# Side-chain substitutions in a minibinder against a Spiroplasma PTS IIA component

The target was the cellobiose-specific IIA component of the PTS system from Spiroplasma.

Target sequence: MEKINLEEVSMFIISSAGIAKSNAILAIKAAKKLEFEKAEELLKIAEQEMINAHHAHFEVVSREATGKQLDFKLLFVHAEDQFLTTQAMIDLSKEMIEMYKIVHKK

Starting binder sequence: HVPDNASPEARRALRRFLRSVIRFARETGDREGERRARHTLRAFRRGEMSLFEAFIIAFETFVQIAWNQ

Predicted complex (target, then binder):
Amino acid sequence: MEKINLEEVSMFIISSAGIAKSNAILAIKAAKKLEFEKAEELLKIAEQEMINAHHAHFEVVSREATGKQLDFKLLFVHAEDQFLTTQAMIDLSKEMIEMYKIVHKK
Amino acid sequence: HVPDNASPEARRALRRFLRSVIRFARETGDREGERRARHTLRAFRRGEMSLFEAFIIAFETFVQIAWNQ
């Protein structure tokens, strides 16, 4: 029975979240310049990256739920914090872009 | 050369992350971040740097670029 490589999964989650965060930051910058189509495109990329991070995260949680114990890795705790904070950042980025659209229209 | 046991999937993911950091640095005008990320990608492709070493530098470079915004 193959064991999950928690280090590699953690690095994948962190990397995918990093890509998502950079695109979210660029989306906000585009919205500040009134480039709303570009901002939406960048947010879509960020959300697509989080889909992959979510699947990898769920795979780890599912394996532990079936009773297979996983060794603790501080790197996986870091992956958890990056996954959750990136999700929140994307949600806030959407609200900020909507705010720029509202302000621009006034 | 630095030996490591990284899976092909993990190596592809890190290269993709490094390319993203290079683009992020370029789009934000962070020339030092771009140089560091490009150097790291080259070193990793040449086997001069392990998966974990390259990952740490990639992430630290990303954080620095984001911090300067």

All structures and all effects of sequence changes described here were computed, and none was measured.

1. Introduced into the binder, asparagine in place of Ala10 gave a predicted affinity that was severely compromised. In the template (the best design so far, here the starting one), Ala10 of the first helix rested against target Glu8. The candidate could not be placed reliably on the target, perhaps because a larger, polar side chain did not fit so close an approach. Alanine was kept.

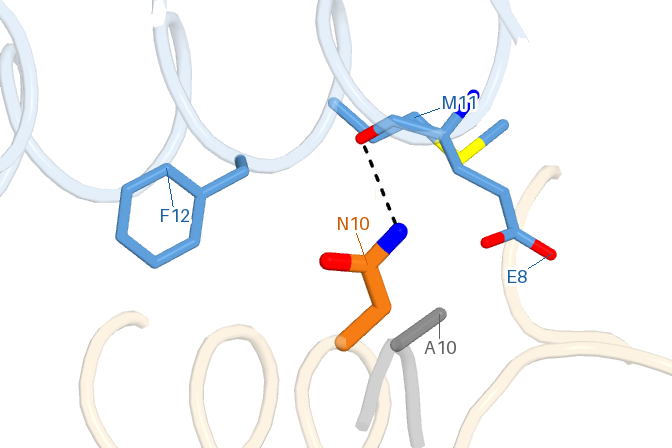
Asparagine in place of binder Ala10 near target Glu8, Met11 and Phe12, with the old side chain gray, the new one orange and target residues blue. Throughout, dashed lines are the polar contacts of just the one model drawn; the description keeps to bonds found in a majority of the models.

2. Judged against the template, the candidate with tyrosine in place of Phe55 and glutamate in place of Gln69 had a far looser predicted hold on the target. Phe55, in the third helix, had lain against target Met11 and Ile14, while the terminal Gln69 had touched and hydrogen-bonded to target Lys29. Glutamate might have paired with that lysine, but no dependable complex emerged. The loss could not be assigned to either substitution, and both were dropped.

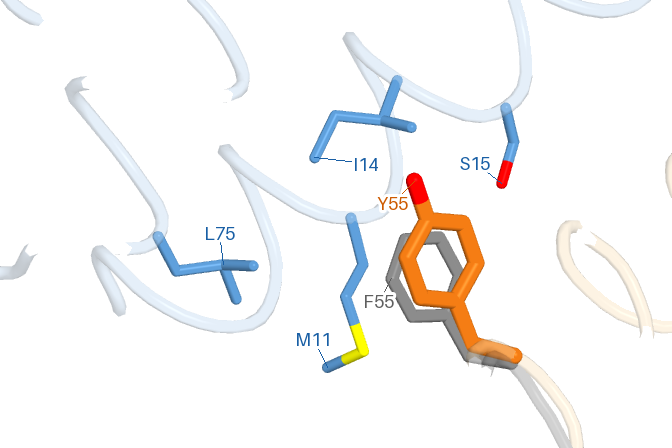
Tyrosine in place of Phe55, laid onto the template's pose, with target Met11, Ile14, Ser15 and Leu75.

3. With isoleucine in place of Phe55, predicted binding came out much weaker than for the template, and the binder's position became uncertain. Isoleucine is hydrophobic too, but shorter and branched near the backbone, so it probably could not cover target Met11 and Ile14 as the flat ring had. Phe55 stayed.

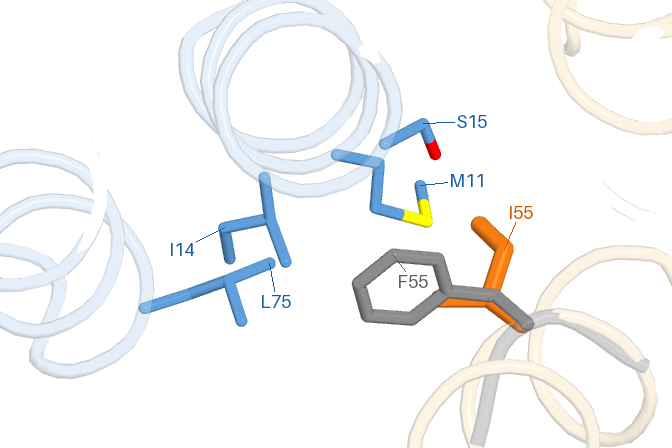
Isoleucine in place of Phe55, overlaid on the template's pose beside target Met11, Ile14, Ser15 and Leu75.

4. For alanine in place of Ser7, the computed verdict was a loss. Ser7, in the loop before the first helix, had hydrogen-bonded to target Glu8 through both backbone and side chain. Alanine kept only the backbone bond. Binder Ala6 and Thr28 gained contact with target Glu8 and Lys29, respectively, while binder Phe62 lost target Gly18. The missing hydroxyl was the likeliest cause, and serine was retained.

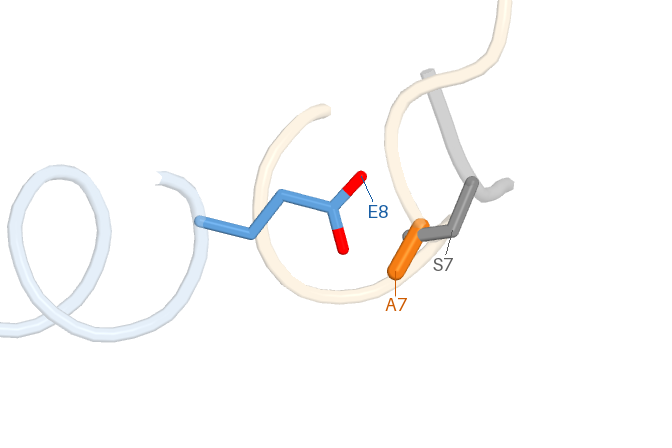
Alanine in place of Ser7, next to target Glu8.

5. Against the target, the candidate with methionine in place of Phe55 was predicted to perform far worse than the template. It found no well-defined pose and was discarded. Since a flexible hydrophobic chain had served no better than a branched one, target Met11 and Ile14 appeared to need the breadth and rigidity of the ring.

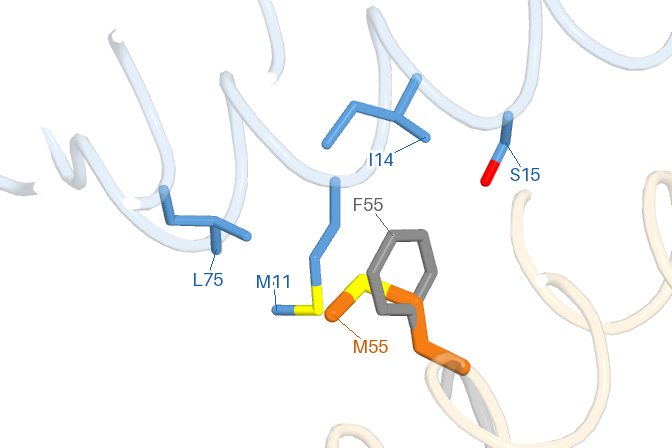
Methionine in place of Phe55, superimposed on the template's pose, with target Met11, Ile14, Ser15 and Leu75.

6. Methionine in place of Phe55, together with lysine in place of Phe59, was likely a major setback. Phe59, one turn further along the third helix, had contacted target Ile14, His78 and Gln82. No credible complex was obtained, but the methionine had already done as much alone, so the candidate said little about lysine. Neither was kept.

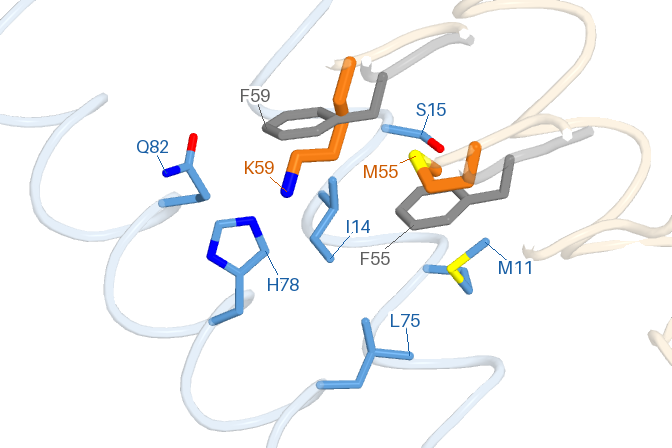
Methionine in place of Phe55 and lysine in place of Phe59, near target Met11, Ile14, His78 and Gln82.

7. Introduced alone, aspartate in place of Phe59 gave a predicted affinity that was essentially conserved. The short, charged side chain only grazed target Ile14 and His78 and no longer reached Gln82. The contacts did not explain this tolerance, which suggested that the ring at position 59 contributed less than the one at 55. The template was unchanged.

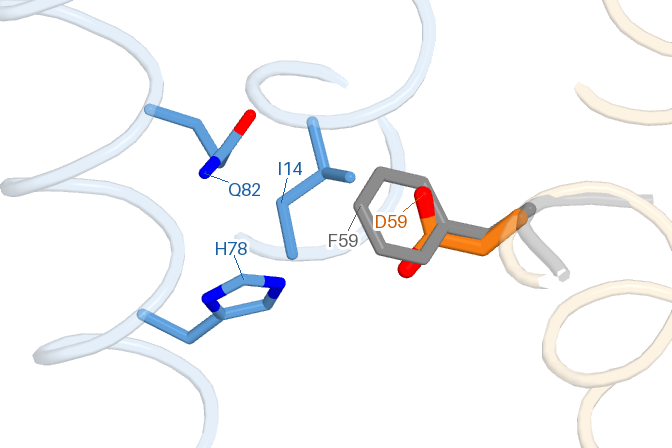
Aspartate in place of Phe59, with target Ile14, His78 and Gln82.

8. Relative to the template, leucine in place of Glu27 with tyrosine in place of Phe52 left the modelled hold on the target far looser. Glu27, in the first helix, had leaned on target Leu26, and Phe52, in the third, had only brushed target Met11 and Leu75. Although leucine seemed a natural partner for Leu26, the candidate had no trustworthy pose. The two effects could not be separated, and both substitutions were set aside.

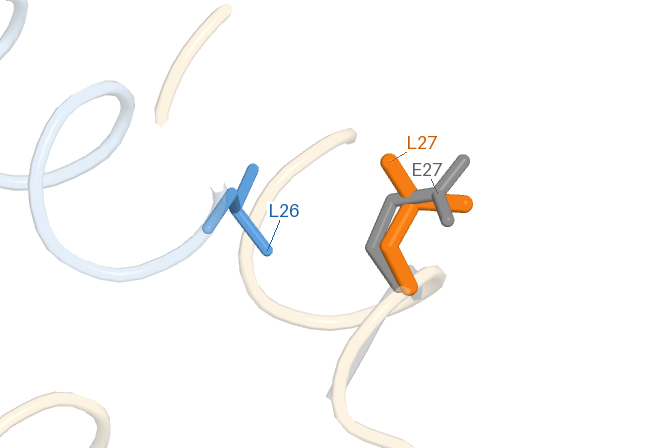
Leucine in place of Glu27, beside target Leu26.

9. With leucine in place of Phe55 and isoleucine in place of Phe59, computed binding came out much weaker than for the template. Both rings flanking target Ile14 were removed, and the binder's placement became unreliable. The earlier single substitutions pointed to position 55 as the more probable cause, although leucine was not tested alone. The pair was rejected.

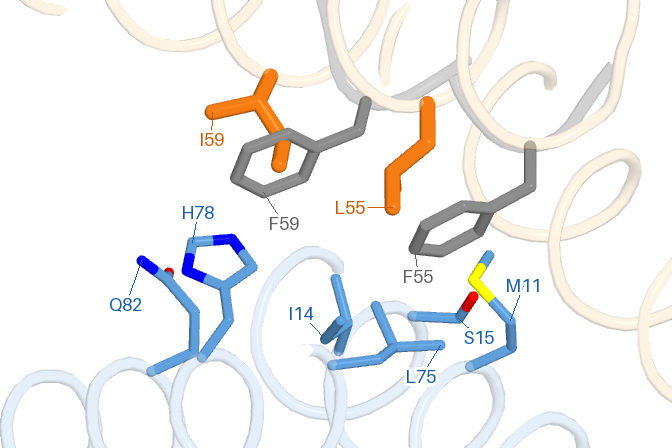
Leucine in place of Phe55 and isoleucine in place of Phe59, near target Met11, Ile14, His78 and Gln82.

10. For leucine in place of Ala6 with threonine in place of Glu27, the predicted verdict was a heavy loss. Ala6, in the opening loop, had scarcely reached target Glu8, while Glu27 had lain on target Leu26. Leucine put a hydrophobic group near an acid, and threonine tends to weaken helices, but without a dependable structure neither could be singled out. Both were dropped.

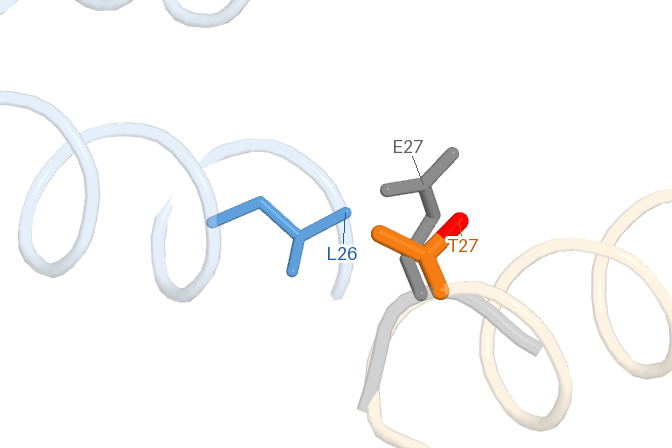
Threonine in place of Glu27, beside target Leu26.

11. The candidate with glutamate in place of Phe52 was predicted to perform far worse against the target than the template, and no convincing pose remained. The slight contacts of Phe52 with target Met11 and Leu75 hardly accounted for so large an effect. A charge may have been unwelcome beside those nonpolar residues, or the ring may have supported the binder's own fold. Phe52 was retained.

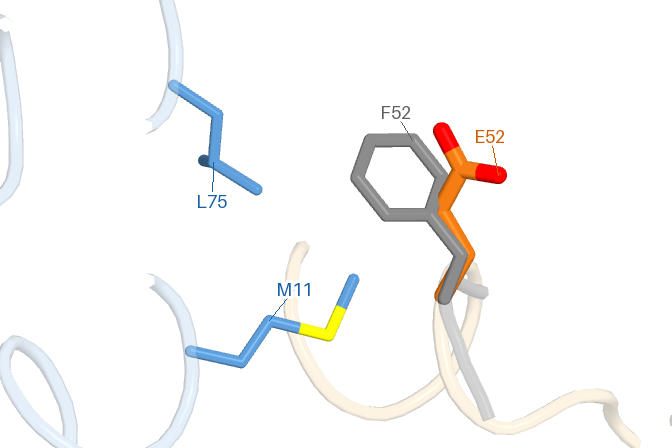
Glutamate in place of Phe52, with target Met11 and Leu75.

12. Tyrosine in place of Phe59 was likely an improvement. The ring still lay against target Ile14 and His78 and, although it gave up its packing with Gln82, it gained a hydrogen bond to His78. An aromatic side chain with a polar tip appeared to suit this partly hydrophobic, partly polar site. The candidate became the template.

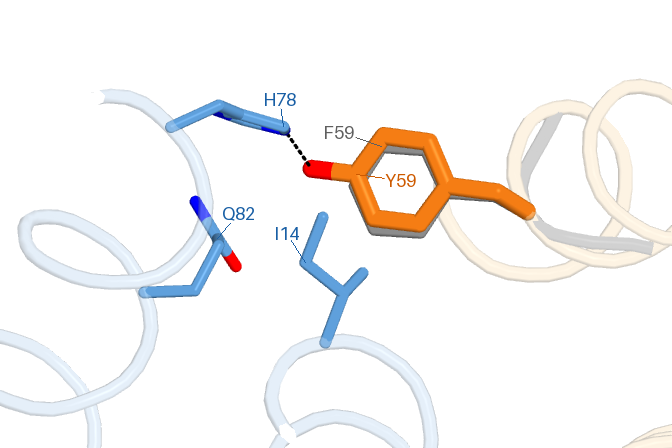
Tyrosine in place of Phe59, with target Ile14, His78 and Gln82.

13. Introduced into the new template, arginine in place of Phe17 and serine in place of Tyr59 sharply compromised the predicted affinity. Phe17, in the first helix, had covered target Ser15 and Gly18, where the lack of a glycine side chain leaves room for a ring. Serine removed the tyrosine that had engaged target Ile14 and His78. The complex could not be modelled with confidence, and either substitution may have been responsible. Neither was adopted.

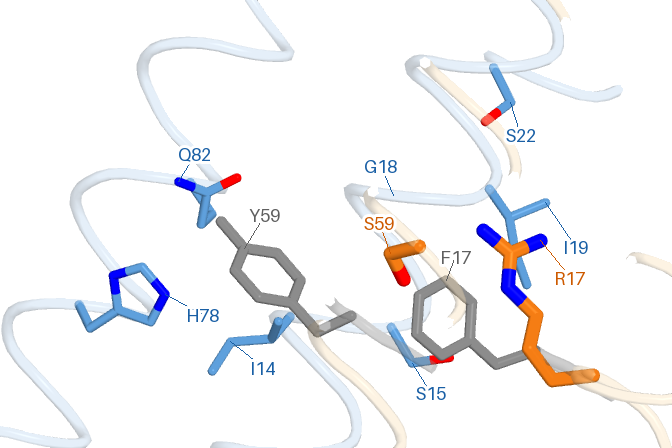
Arginine in place of Phe17 and serine in place of Tyr59, near target Ile14, Ser15, Gly18, Ile19 and His78.

14. Compared with the template, the candidate with isoleucine in place of Ala6 had a far looser predicted hold on the target. Like alanine, isoleucine made only glancing contact with target Glu8, and binder Phe17 even gained contact with target Ile19. The contacts thus left the loss unexplained, though a branched hydrophobic residue may have suited this loop and its acidic neighbour poorly. The substitution was discarded.

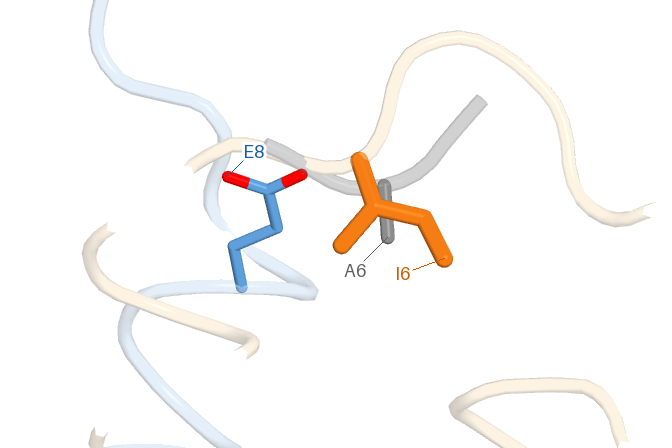
Isoleucine in place of Ala6, next to target Glu8.

15. With methionine in place of Ser7 and leucine in place of Thr28, modelled binding came out weaker than for the template. Methionine touched target Glu8 but lost both hydrogen bonds to it. Leucine, in the first helix, settled against target Leu26 and Lys29, which threonine had only skimmed. Elsewhere, binder Phe17 reached target Ile19 and binder Ser20 hydrogen-bonded to target Ser22, while Phe62 lost its contact with target Gly18 and Gln69 its hydrogen bond to target Lys29. The result agreed with the earlier cost of replacing Ser7, although the leucine's share was unknown. Both were left out.

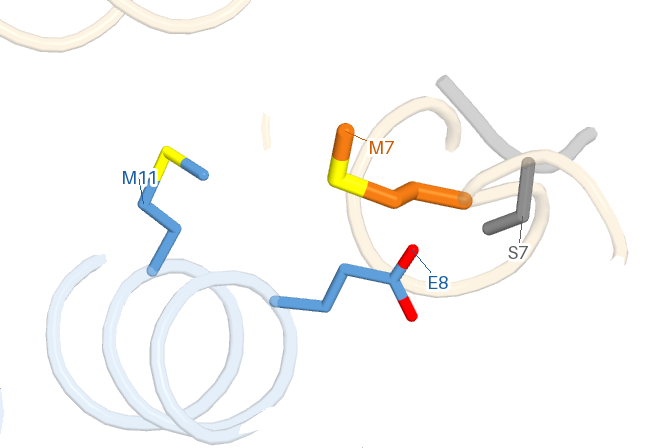
Methionine in place of Ser7, with target Glu8 and Met11.

16. For alanine in place of Leu51 with asparagine in place of Phe62, the computed verdict was a gain. Both positions lay in the third helix. Alanine all but gave up the leucine's contact with target Met11. Asparagine exchanged the ring's packing against target Gly18, Lys21 and Ser22 for a hydrogen bond to the backbone of Gly18, and binder Phe17 gained contact with target Ile19. A small amide may have matched this rather polar patch better, but neither substitution was tested alone. Both entered the template.

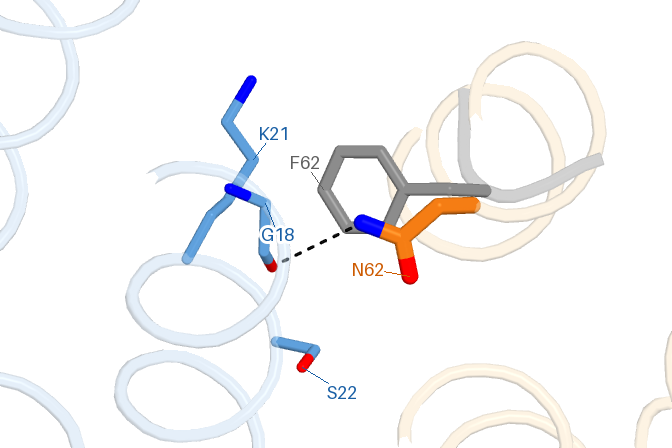
Asparagine in place of Phe62, with target Gly18, Lys21 and Ser22.

17. Against the target, the candidate with lysine in place of Ala6 and methionine in place of Ala13 was predicted to perform better than the template. Where Ala6 had hardly met target Glu8, lysine lay along Glu8 and Met11 and formed a salt bridge with target Glu7. Unlike isoleucine, it offered a flexible stem and a complementary charge. Methionine, in the first helix, kept the contact with target Phe12 and extended it to Ser15 and Ser16. Either or both could have produced the gain, and both were carried forward.

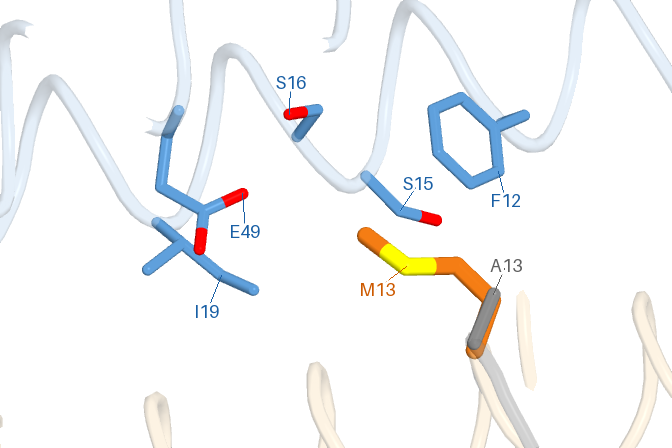
Methionine in place of Ala13, with target Phe12, Ser15, Ser16, Ile19 and Glu49.

This last candidate was the best overall. It carried Lys6, Met13, Ala51, Tyr59 and Asn62, had a confidently modelled interface, and was predicted to bind far better than the starting design.

Final binder sequence: HVPDNKSPEARRMLRRFLRSVIRFARETGDREGERRARHTLRAFRRGEMSAFEAFIIAYETNVQIAWNQ

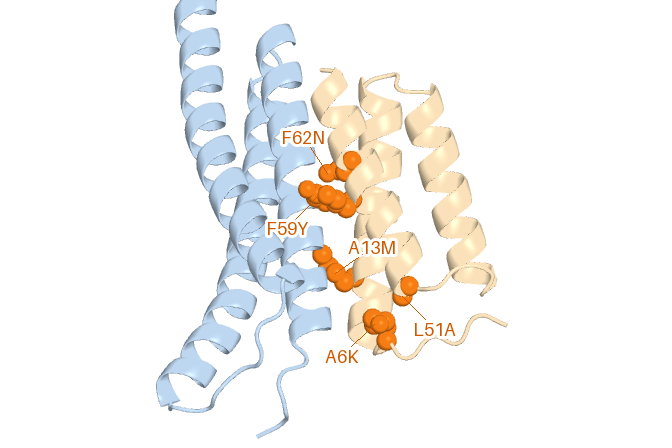
The final complex, with the target pale blue, the binder pale orange and the side chains that differ from the start as orange spheres.

Taken together, the predictions favored a binder whose first and third helices covered the target's helical face from Glu7 to Lys29. At the acidic end, they favored a serine at binder position 7 to hydrogen-bond to target Glu8 and a small alanine at 10. Lysine at 6, paired with target Glu7, and methionine at 13, over target Phe12, were favored jointly. Around target Met11 and Ile14, the preference was for phenylalanine at 55 and 52. Position 59 was more tolerant but did best with tyrosine, which in the final model hydrogen-bonded to both target His78 and Gln82. Asparagine at 62, bonded to the backbone of target Gly18, was favored in combination with alanine at 51.

The remaining contacts were kept without being tested individually. Binder Arg16 formed a salt bridge with target Glu49 and joined Phe17 and Ser20 around target Ile19. Binder Phe24 covered target Ser22, Ile25 and Leu26, Glu27 also met Leu26, and Thr28 and Gln69 engaged target Lys29. The predictions argued against aliphatic replacements for Phe55, an acid at 52, asparagine at 10, a branched hydrophobic residue at 6 and removal of the Ser7 hydroxyl.